# Redesigning a minibinder for a PRC-barrel domain

The surface covered by this minibinder belongs to a PRC-barrel domain-containing protein from a Halanaerobiaceae bacterium. It consists of strands bearing valines, a leucine and a histidine, bordered by a serine-containing loop and a second loop rich in leucine and lysine.

Target sequence: MLPDDLIGKEVVDLLGKKLGLVKKENIIIEAGSGRVESIIINNDNNKYIIPCNGIRHIGSIVVLIDNAVNFRV

Starting binder, 92 residues: PKRYSAEELLKLIEGEPEEDRKAFEKIVRIAAAEEPELVSQLTPEEFMELFKLFKGFDIDADNEAMINFFAGVFKNAARRKVEERKAAAAAQ

Here is the predicted structure of the unmutated complex.
């Protein structure tokens, strides 16, 4: 999974909770590979760190993740 | 409050391109078969929000595993919308 696969897409969890858009500056890159290690989403009073294995499906506009509570910091 | 059958709700997207609606129509029919009480509680506005969301996933209408998986996602998202609406109404 590469950063361009995610940038600008809306993140939604399995319960339909919208977390926000993926911003380039909030993508954590695995050193050496250039692959996505995780993404960070700040949403109201919550911060989420979603590892790439928490992503269930990538559409052209929306990204589906596991339940957001699993990633809340 | 007015209840809508799945077929009444699906009429709201009859004018949409077939490519945008064919997977979603299958998903809604599975959800309505499994949880008709839940689907009947959706308002037209909530249904259209779910349609617009599901368009963004680019779900392959011919992939049975994808359709079944996203039918589960649809039921969860529908339940969330109905529960949030009822909670907001109770707070007034």
């Amino acid at each position: 999974m590469l950063p361009d696969d995610l940038i600008g897409k809306e993140v939604v969890d399995l319960l339909g909770k919208k977390l926000g858009l993926v911003k380039k500056e909030n993508i954590i890159i695995e050193a050496g590979s250039g692959r996505v290690e995780s993404i960070i989403i700040n949403n109201d009073n919550n911060k989420y760190i979603i590892p790439c294995n928490g992503i269930r499906h990538i559409g052209s506009i929306v990204v589906l993740i596991d339940n957001a509570v699993n990633f809340r910091v | 409050p007015k209840r809508y059958s799945a077929e009444e709700l699906l009429k709201l997207i009859e004018g949409e391109p077939e490519e945008d609606r064919k997977a979603f129509e299958k998903i809604v029919r599975i959800a309505a078969a499994e949880e008709p009480e839940l689907v009947s509680q959706l308002t037209p506005e909530e249904f259209m929000e779910l349609f617009k969301l599901f368009k963004g996933f680019d779900i392959d209408a011919d992939n049975e595993a994808m359709i079944n998986f996203f039918a589960g996602v649809f039921k969860n998202a529908a339940r969330r919308k109905v529960e949030e609406r009822k909670a907001a109404a109770a707070a007034q």

The structures and every gain or loss in binding were computed, and none was confirmed by experiment.

In the starting model, the binder's fourth and fifth helices and the loop between them met the target. Each trial made two substitutions in the binder and was compared with the baseline, the best design up to that point.

## Trial 1: Val73 to Thr, Arg80 to Asn

These substitutions in helix 5 were predicted to weaken binding. Thr73 still touched target Leu64, as valine had, but brought a polar hydroxyl to a greasy contact. Arg80 had rested against target Gly16 and the like-charged Lys17, whereas Asn80 packed on Leu15 and hydrogen-bonded to its backbone. Meanwhile, binder Asn76 lost its contact with Leu15 and its bond to the Leu14 backbone. Removing a possible charge repulsion was not enough, and the starting design remained the baseline.

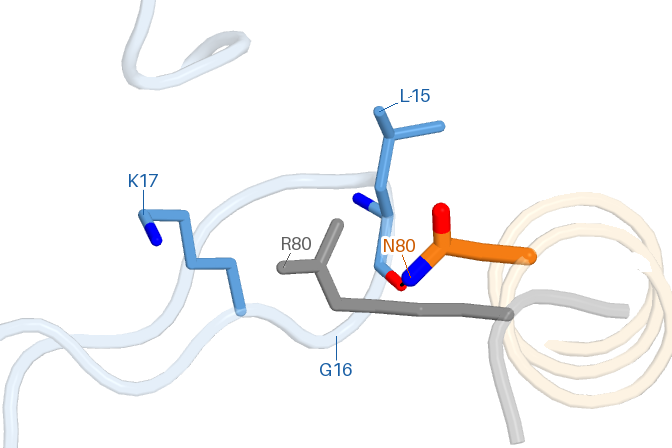
Arg80 to Asn near target Leu15, Gly16 and Lys17, with the old side chain gray, the new one orange and the target's residues blue. The close-ups each come from a single predicted structure, whose polar contacts are dashed; a bond that most other predictions lack is treated as absent in the text.

## Trial 2: Phe57 to Tyr, Asp58 to Ala

Predicted binding was much weaker, and the binder could not be placed reliably. Phe57, in helix 4, had packed against target His57, Val62 and Leu64, while Asp58, in the following loop, had hydrogen-bonded to target Ser60. Tyrosine adds a hydroxyl to a largely nonpolar contact, and alanine cannot make side-chain hydrogen bonds. Either could have mattered.

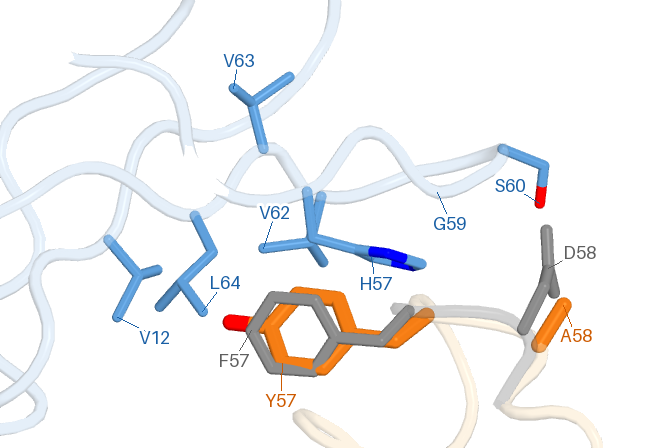
Phe57 to Tyr and Asp58 to Ala, overlaid on the baseline pose near target His57, Ser60, Val62 and Leu64.

## Trial 3: Leu53 to Trp, Phe57 to Asn

This helix 4 variant was predicted to bind far worse, with no dependable placement. Leu53 had sat against target Val12 and Val62. Tryptophan may have been too large there, while asparagine removed the neighbouring ring that had covered Val62 and Leu64.

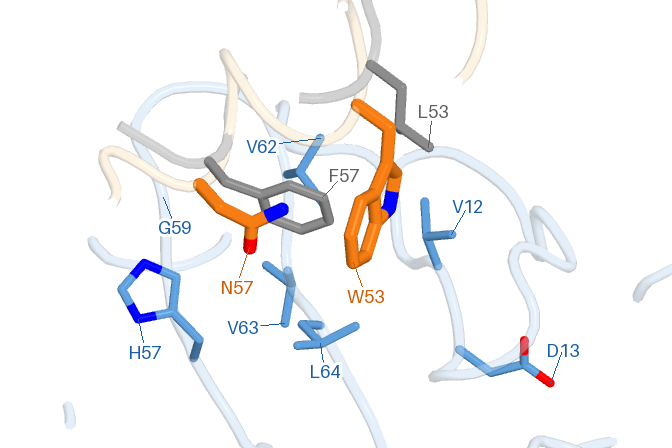
Leu53 to Trp and Phe57 to Asn beside target Val12, His57, Val62 and Leu64.

## Trial 4: Phe57 to Val, Phe70 to Glu

The modelled interface deteriorated sharply, leaving the binder's position uncertain. Phe57 and the helix 5 residue Phe70 had both packed on target His57 and Leu64. Valine is hydrophobic but short, and glutamate is charged, so the pair probably left that shared patch poorly covered.

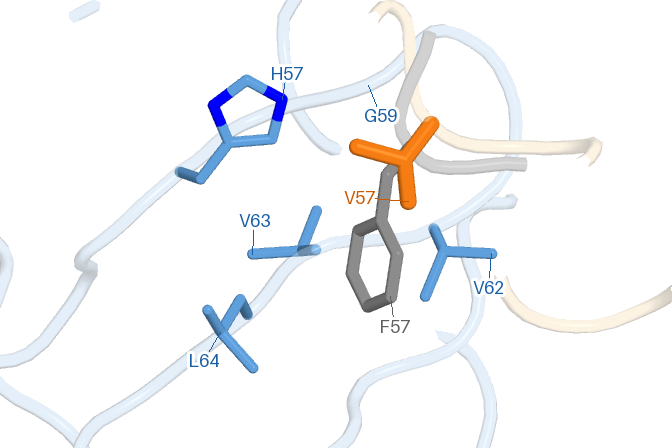
Phe57 to Val, overlaid on the baseline pose beside target His57, Val62 and Leu64.

## Trial 5: Phe70 to Tyr, Arg80 to Glu

Changing these helix 5 residues was predicted to weaken binding greatly. Glutamate might have been expected to attract target Lys17, and tyrosine kept a ring for His57 and Leu64. No trustworthy arrangement emerged, however, so contacts could not explain the result.

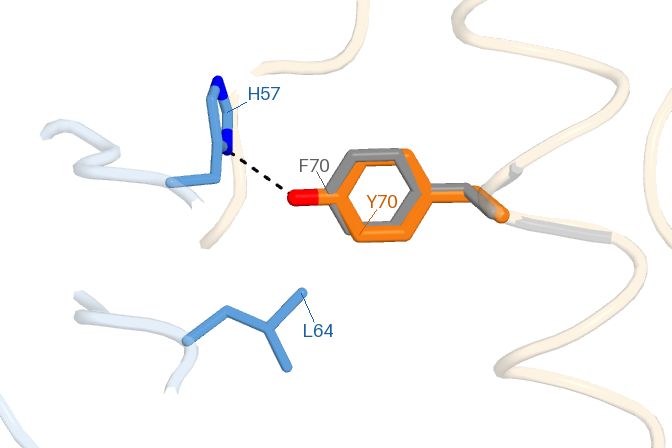
Phe70 to Tyr next to target His57 and Leu64.

## Trial 6: Gly56 to Tyr, Asp58 to Pro

Predicted binding fell steeply, and the model found no convincing fit. Gly56, in helix 4, had made backbone-to-backbone hydrogen bonds with target Ser60, Ile61 and Val62, a close approach that a large side chain could obstruct. Proline also constrains the loop and lacks aspartate's hydrogen-bonding groups for Ser60.

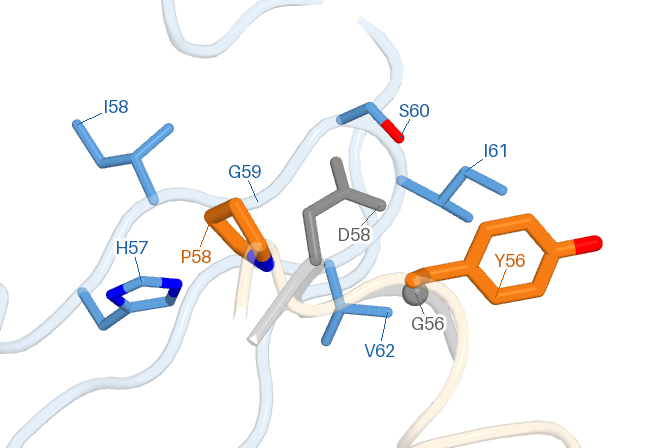
Gly56 to Tyr and Asp58 to Pro, overlaid on the baseline pose near target Ser60, Ile61 and Val62.

## Trial 7: Phe69 to Tyr, Asn76 to Gln

These conservative helix 5 substitutions were predicted to bind much worse, and the docking became unreliable. Phe69 had touched target Leu14 and Leu64, and Asn76 had bonded to the Leu14 backbone. An added hydroxyl beside the leucines, or an amide reaching one carbon farther, may have fitted poorly.

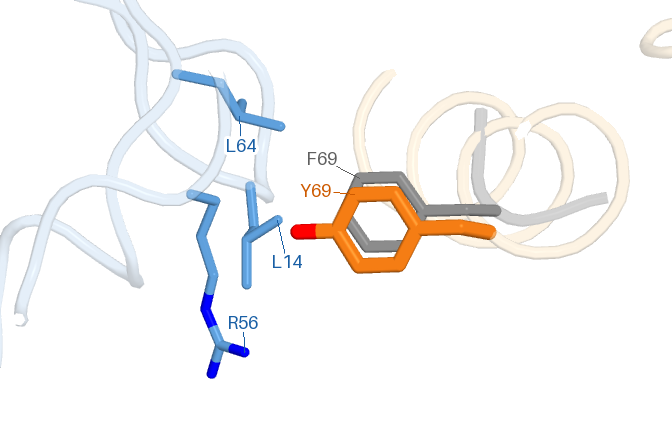
Phe69 to Tyr among target Leu14, Arg56 and Leu64.

## Trial 8: Phe57 to Tyr, Phe70 to Glu

Here the modelled interface deteriorated badly, with no settled binding position. Both substitutions put polar groups where phenylalanines had met target His57 and Leu64. Each had previously appeared only alongside another change, so their separate costs remained unknown.

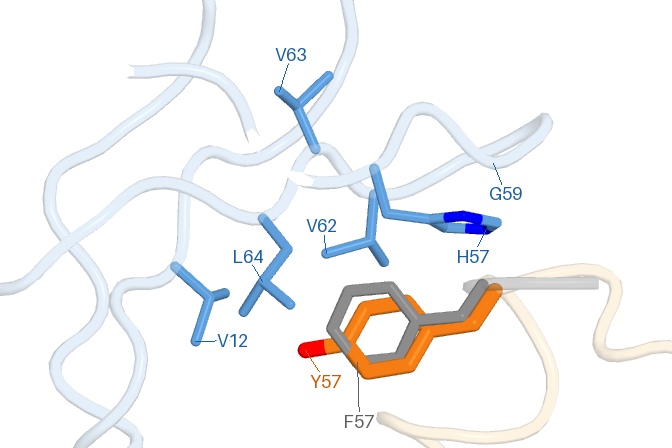
Phe57 to Tyr, overlaid on the baseline pose near target His57, Val62 and Leu64.

## Trial 9: Phe57 to Asn, Phe69 to Met

The variant was predicted to bind far worse and lacked a credible docked structure. Both original rings had touched target Leu64. Methionine preserved nonpolar character in helix 5, making the small, polar asparagine in helix 4 the likelier problem, although the pairing could not establish that.

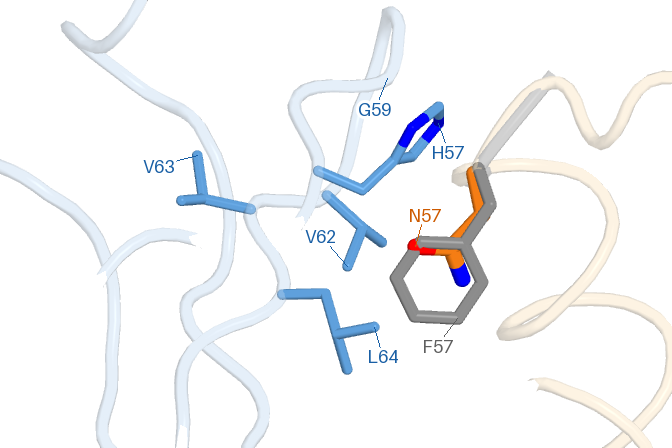
Asn replacing binder Phe57 beside target His57, Val62 and Leu64.

## Trial 10: Asp58 to Phe, Phe70 to Asp

Exchanging these residue types made predicted binding much weaker, and the complex was too uncertain to read. The swap put a nonpolar ring where aspartate had bonded to target Ser60, and a charge where a ring had covered Leu64, plausibly mismatching both sites.

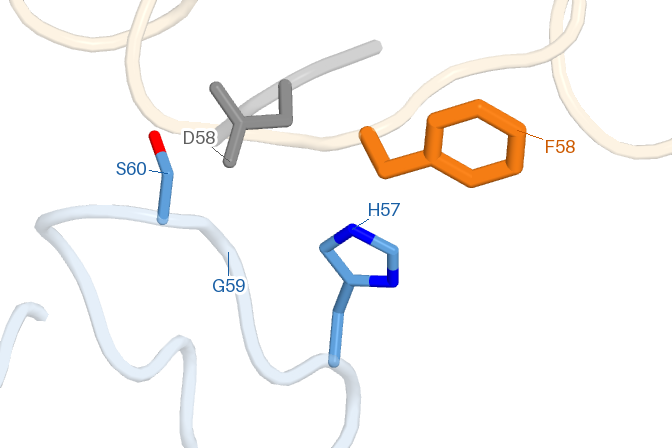
Asp58 to Phe near target His57, Gly59 and Ser60.

## Trial 11: Leu53 to Phe, Met66 to Arg

This pair was predicted to weaken binding severely, with no reliable pose. Phenylalanine may have crowded the leucine's site against target Val12 and Val62. Met66, in helix 5, had only grazed target His57, but arginine introduced a charge beside the hydrophobic contacts.

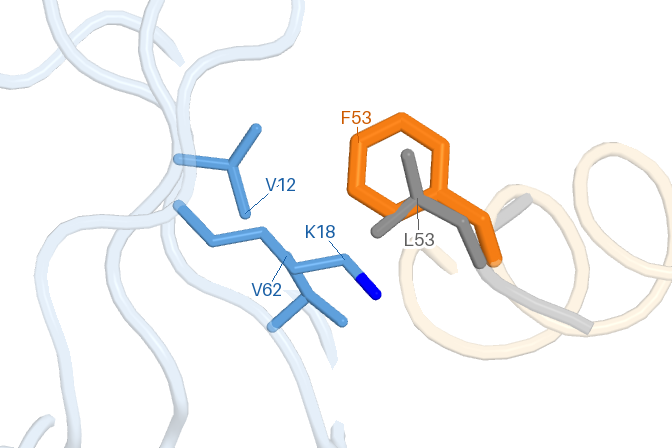
Leu53 to Phe beside target Val12, Lys18 and Val62.

## Trial 12: Phe69 to Met, Asn76 to Arg

Predicted binding was far weaker, although this variant still had an interpretable interface. Met69 kept target Leu64 but lost Leu14. Arg76 lay against Leu14 and Leu15 without asparagine's backbone hydrogen bond. Binder Met66 and Val73 gained contacts with target His57 and Leu14, respectively, while Arg80 left Gly16. A charged side chain beside two leucines may have been unfavorable, but the contacts did not clearly account for so large a drop.

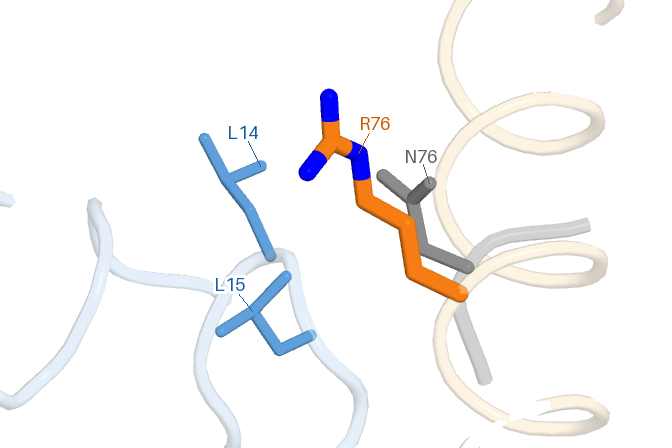
Asn76 to Arg alongside target Leu14 and Leu15.

## Trial 13: Leu53 to Tyr, Ala77 to Glu

The modelled interface deteriorated markedly, and the binder's placement was doubtful. Tyrosine brought bulk and polarity to the site against target Val12 and Val62. Ala77, in helix 5, had just brushed target Leu15 and Gly16, where a longer, charged side chain may not have fitted.

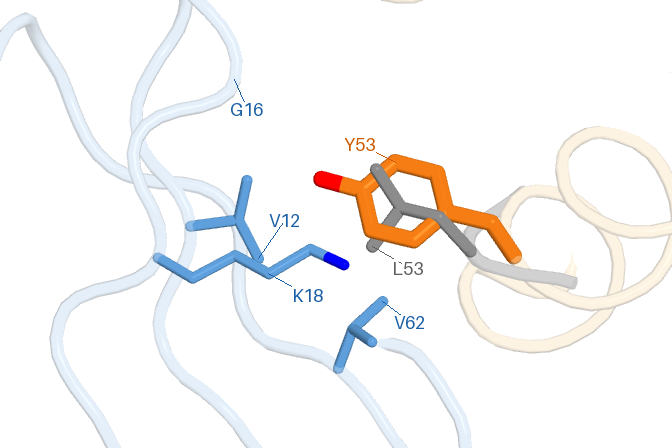
Leu53 to Tyr near target Val12, Lys18 and Val62.

## Trial 14: Gly56 to Met, Phe70 to Tyr

This combination was predicted to bind much worse, without a well-defined complex. Even a flexible side chain at position 56 could disturb the close backbone bonding to target Ser60, Ile61 and Val62. The hydroxyl added at position 70, near target Leu64, was another possible cause.

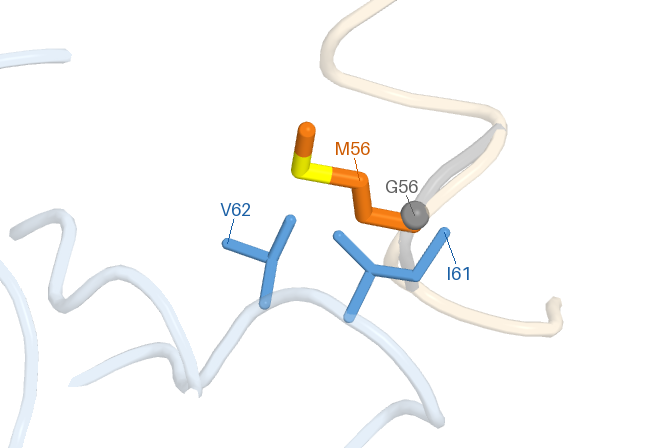
Gly56 to Met, overlaid on the baseline pose beside target Ile61 and Val62.

## Trial 15: Leu53 to Met, Phe57 to Thr

Predicted binding dropped heavily, and no dependable fit was found. Both original residues had packed on target Val62. Methionine kept roughly leucine's size but changed its shape, while threonine probably could not span His57, Val62 and Leu64 as the ring had.

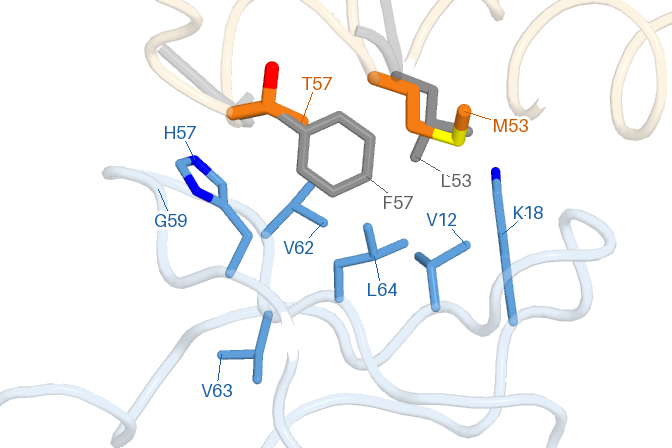
Leu53 to Met and Phe57 to Thr facing target Val12, His57, Val62 and Leu64.

## Trial 16: Thr43 to Ser, Lys81 to Ile

These substitutions were predicted to strengthen binding greatly, and the variant became the baseline. Neither position 43, in a loop, nor position 81, in helix 5, made lasting contact with the target before or after.

The differences appeared elsewhere. Binder Val73 gained contact with target Leu14. Arg80 left Gly16 and the charge of Lys17, packing on Leu15 and bonding to its backbone. Asn76 lost its bond to Leu14, so that bond was apparently dispensable. The substitutions may have adjusted how helix 5 sat, though neither could be credited alone.

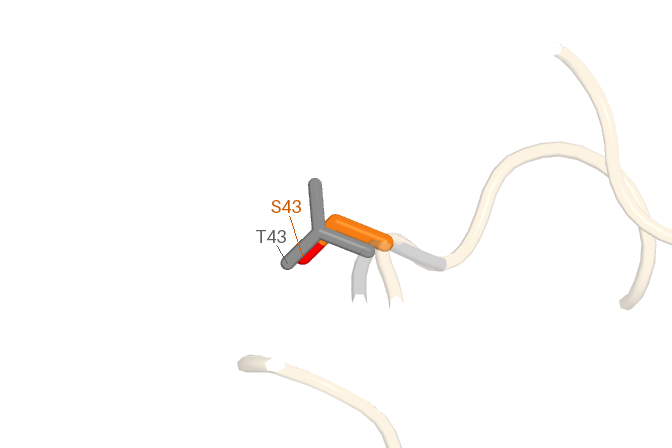
Thr43 to Ser, with no target residue near enough to be drawn.

## Trial 17: Leu53 to Phe, Phe70 to Met

Against the new baseline, this variant was predicted to bind far worse and could not be docked with confidence. Both sites stayed hydrophobic, which suggested that shape mattered too. A ring may have crowded target Val12 and Val62, or methionine may have covered His57 and Leu64 less well.

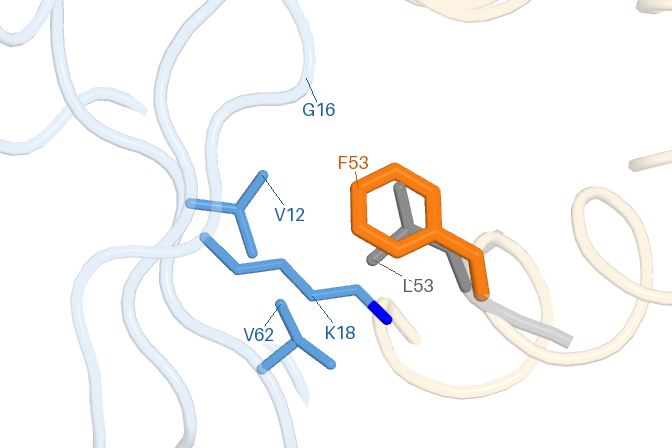
Leu53 to Phe near target Val12, Gly16 and Val62.

## Trial 18: Asp62 to Glu, Phe69 to Leu

The modelled interface improved, and both substitutions were kept. Binder position 62, in a loop, had no persistent target contact with either residue. In helix 5, Phe69 had touched target Leu14, Arg56 and Leu64, whereas Leu69 touched only Leu64.

Binder Leu53 traded target Val12 for Lys18, Phe57 gained Val63, and Asn76 recovered its bond to the Leu14 backbone. Arg80 lost its packing on Leu15 and a bond to the Gly16 backbone. Leucine's compact, branched shape may have let its neighbours settle differently, but Glu62 could also have contributed.

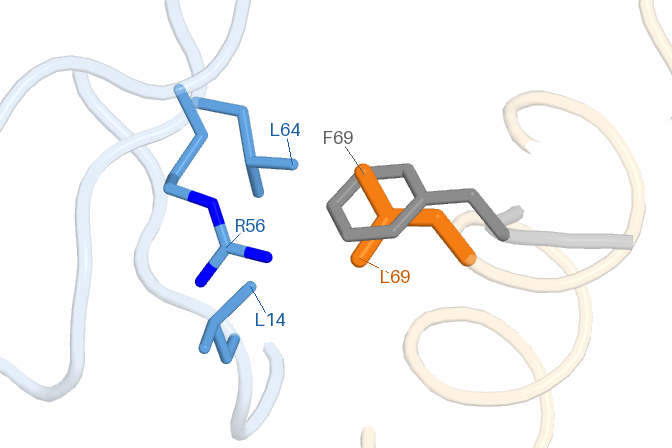
Phe69 to Leu near target Leu14, Arg56 and Leu64.

## The resulting design

The best design combined Thr43 to Ser, Asp62 to Glu, Phe69 to Leu and Lys81 to Ile. It was predicted to bind far better than the starting binder, with a confidently modelled interface.

Final sequence: PKRYSAEELLKLIEGEPEEDRKAFEKIVRIAAAEEPELVSQLSPEEFMELFKLFKGFDIDAENEAMINLFAGVFKNAARRIVEERKAAAAAQ

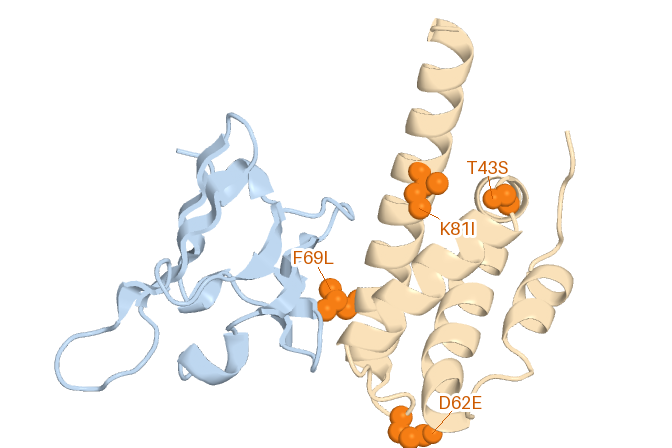
The final complex, with the target pale blue, the binder pale orange and the side chains that differ from the start as orange spheres.

## What this target wants from a binder

The predictions favored hydrophobic cover for the target's strands. Binder Phe57 spanned target His57, Val62, Val63 and Leu64, and Phe70 shared His57 and Leu64. Leu53 met Val62 and Lys18, Met66 touched His57, and Leu69 and Val73 provided aliphatic packing on Leu64.

At the edges, the favored design used Gly56 for backbone bonds to target residues 60 to 62, Asp58 for bonds to Ser60, and Asn76 and Arg80 for bonds to the Leu14 and Leu15 backbones.

Because substitutions came in pairs, individual preferences remained inferences. The predictions argued against adding a side chain at binder position 56, aromatic bulk at 53 or charge at 70, and against replacing Phe57, Asp58 or Phe70, even conservatively. They favored keeping those anchors while exploring position 69 and residues outside the direct contact surface.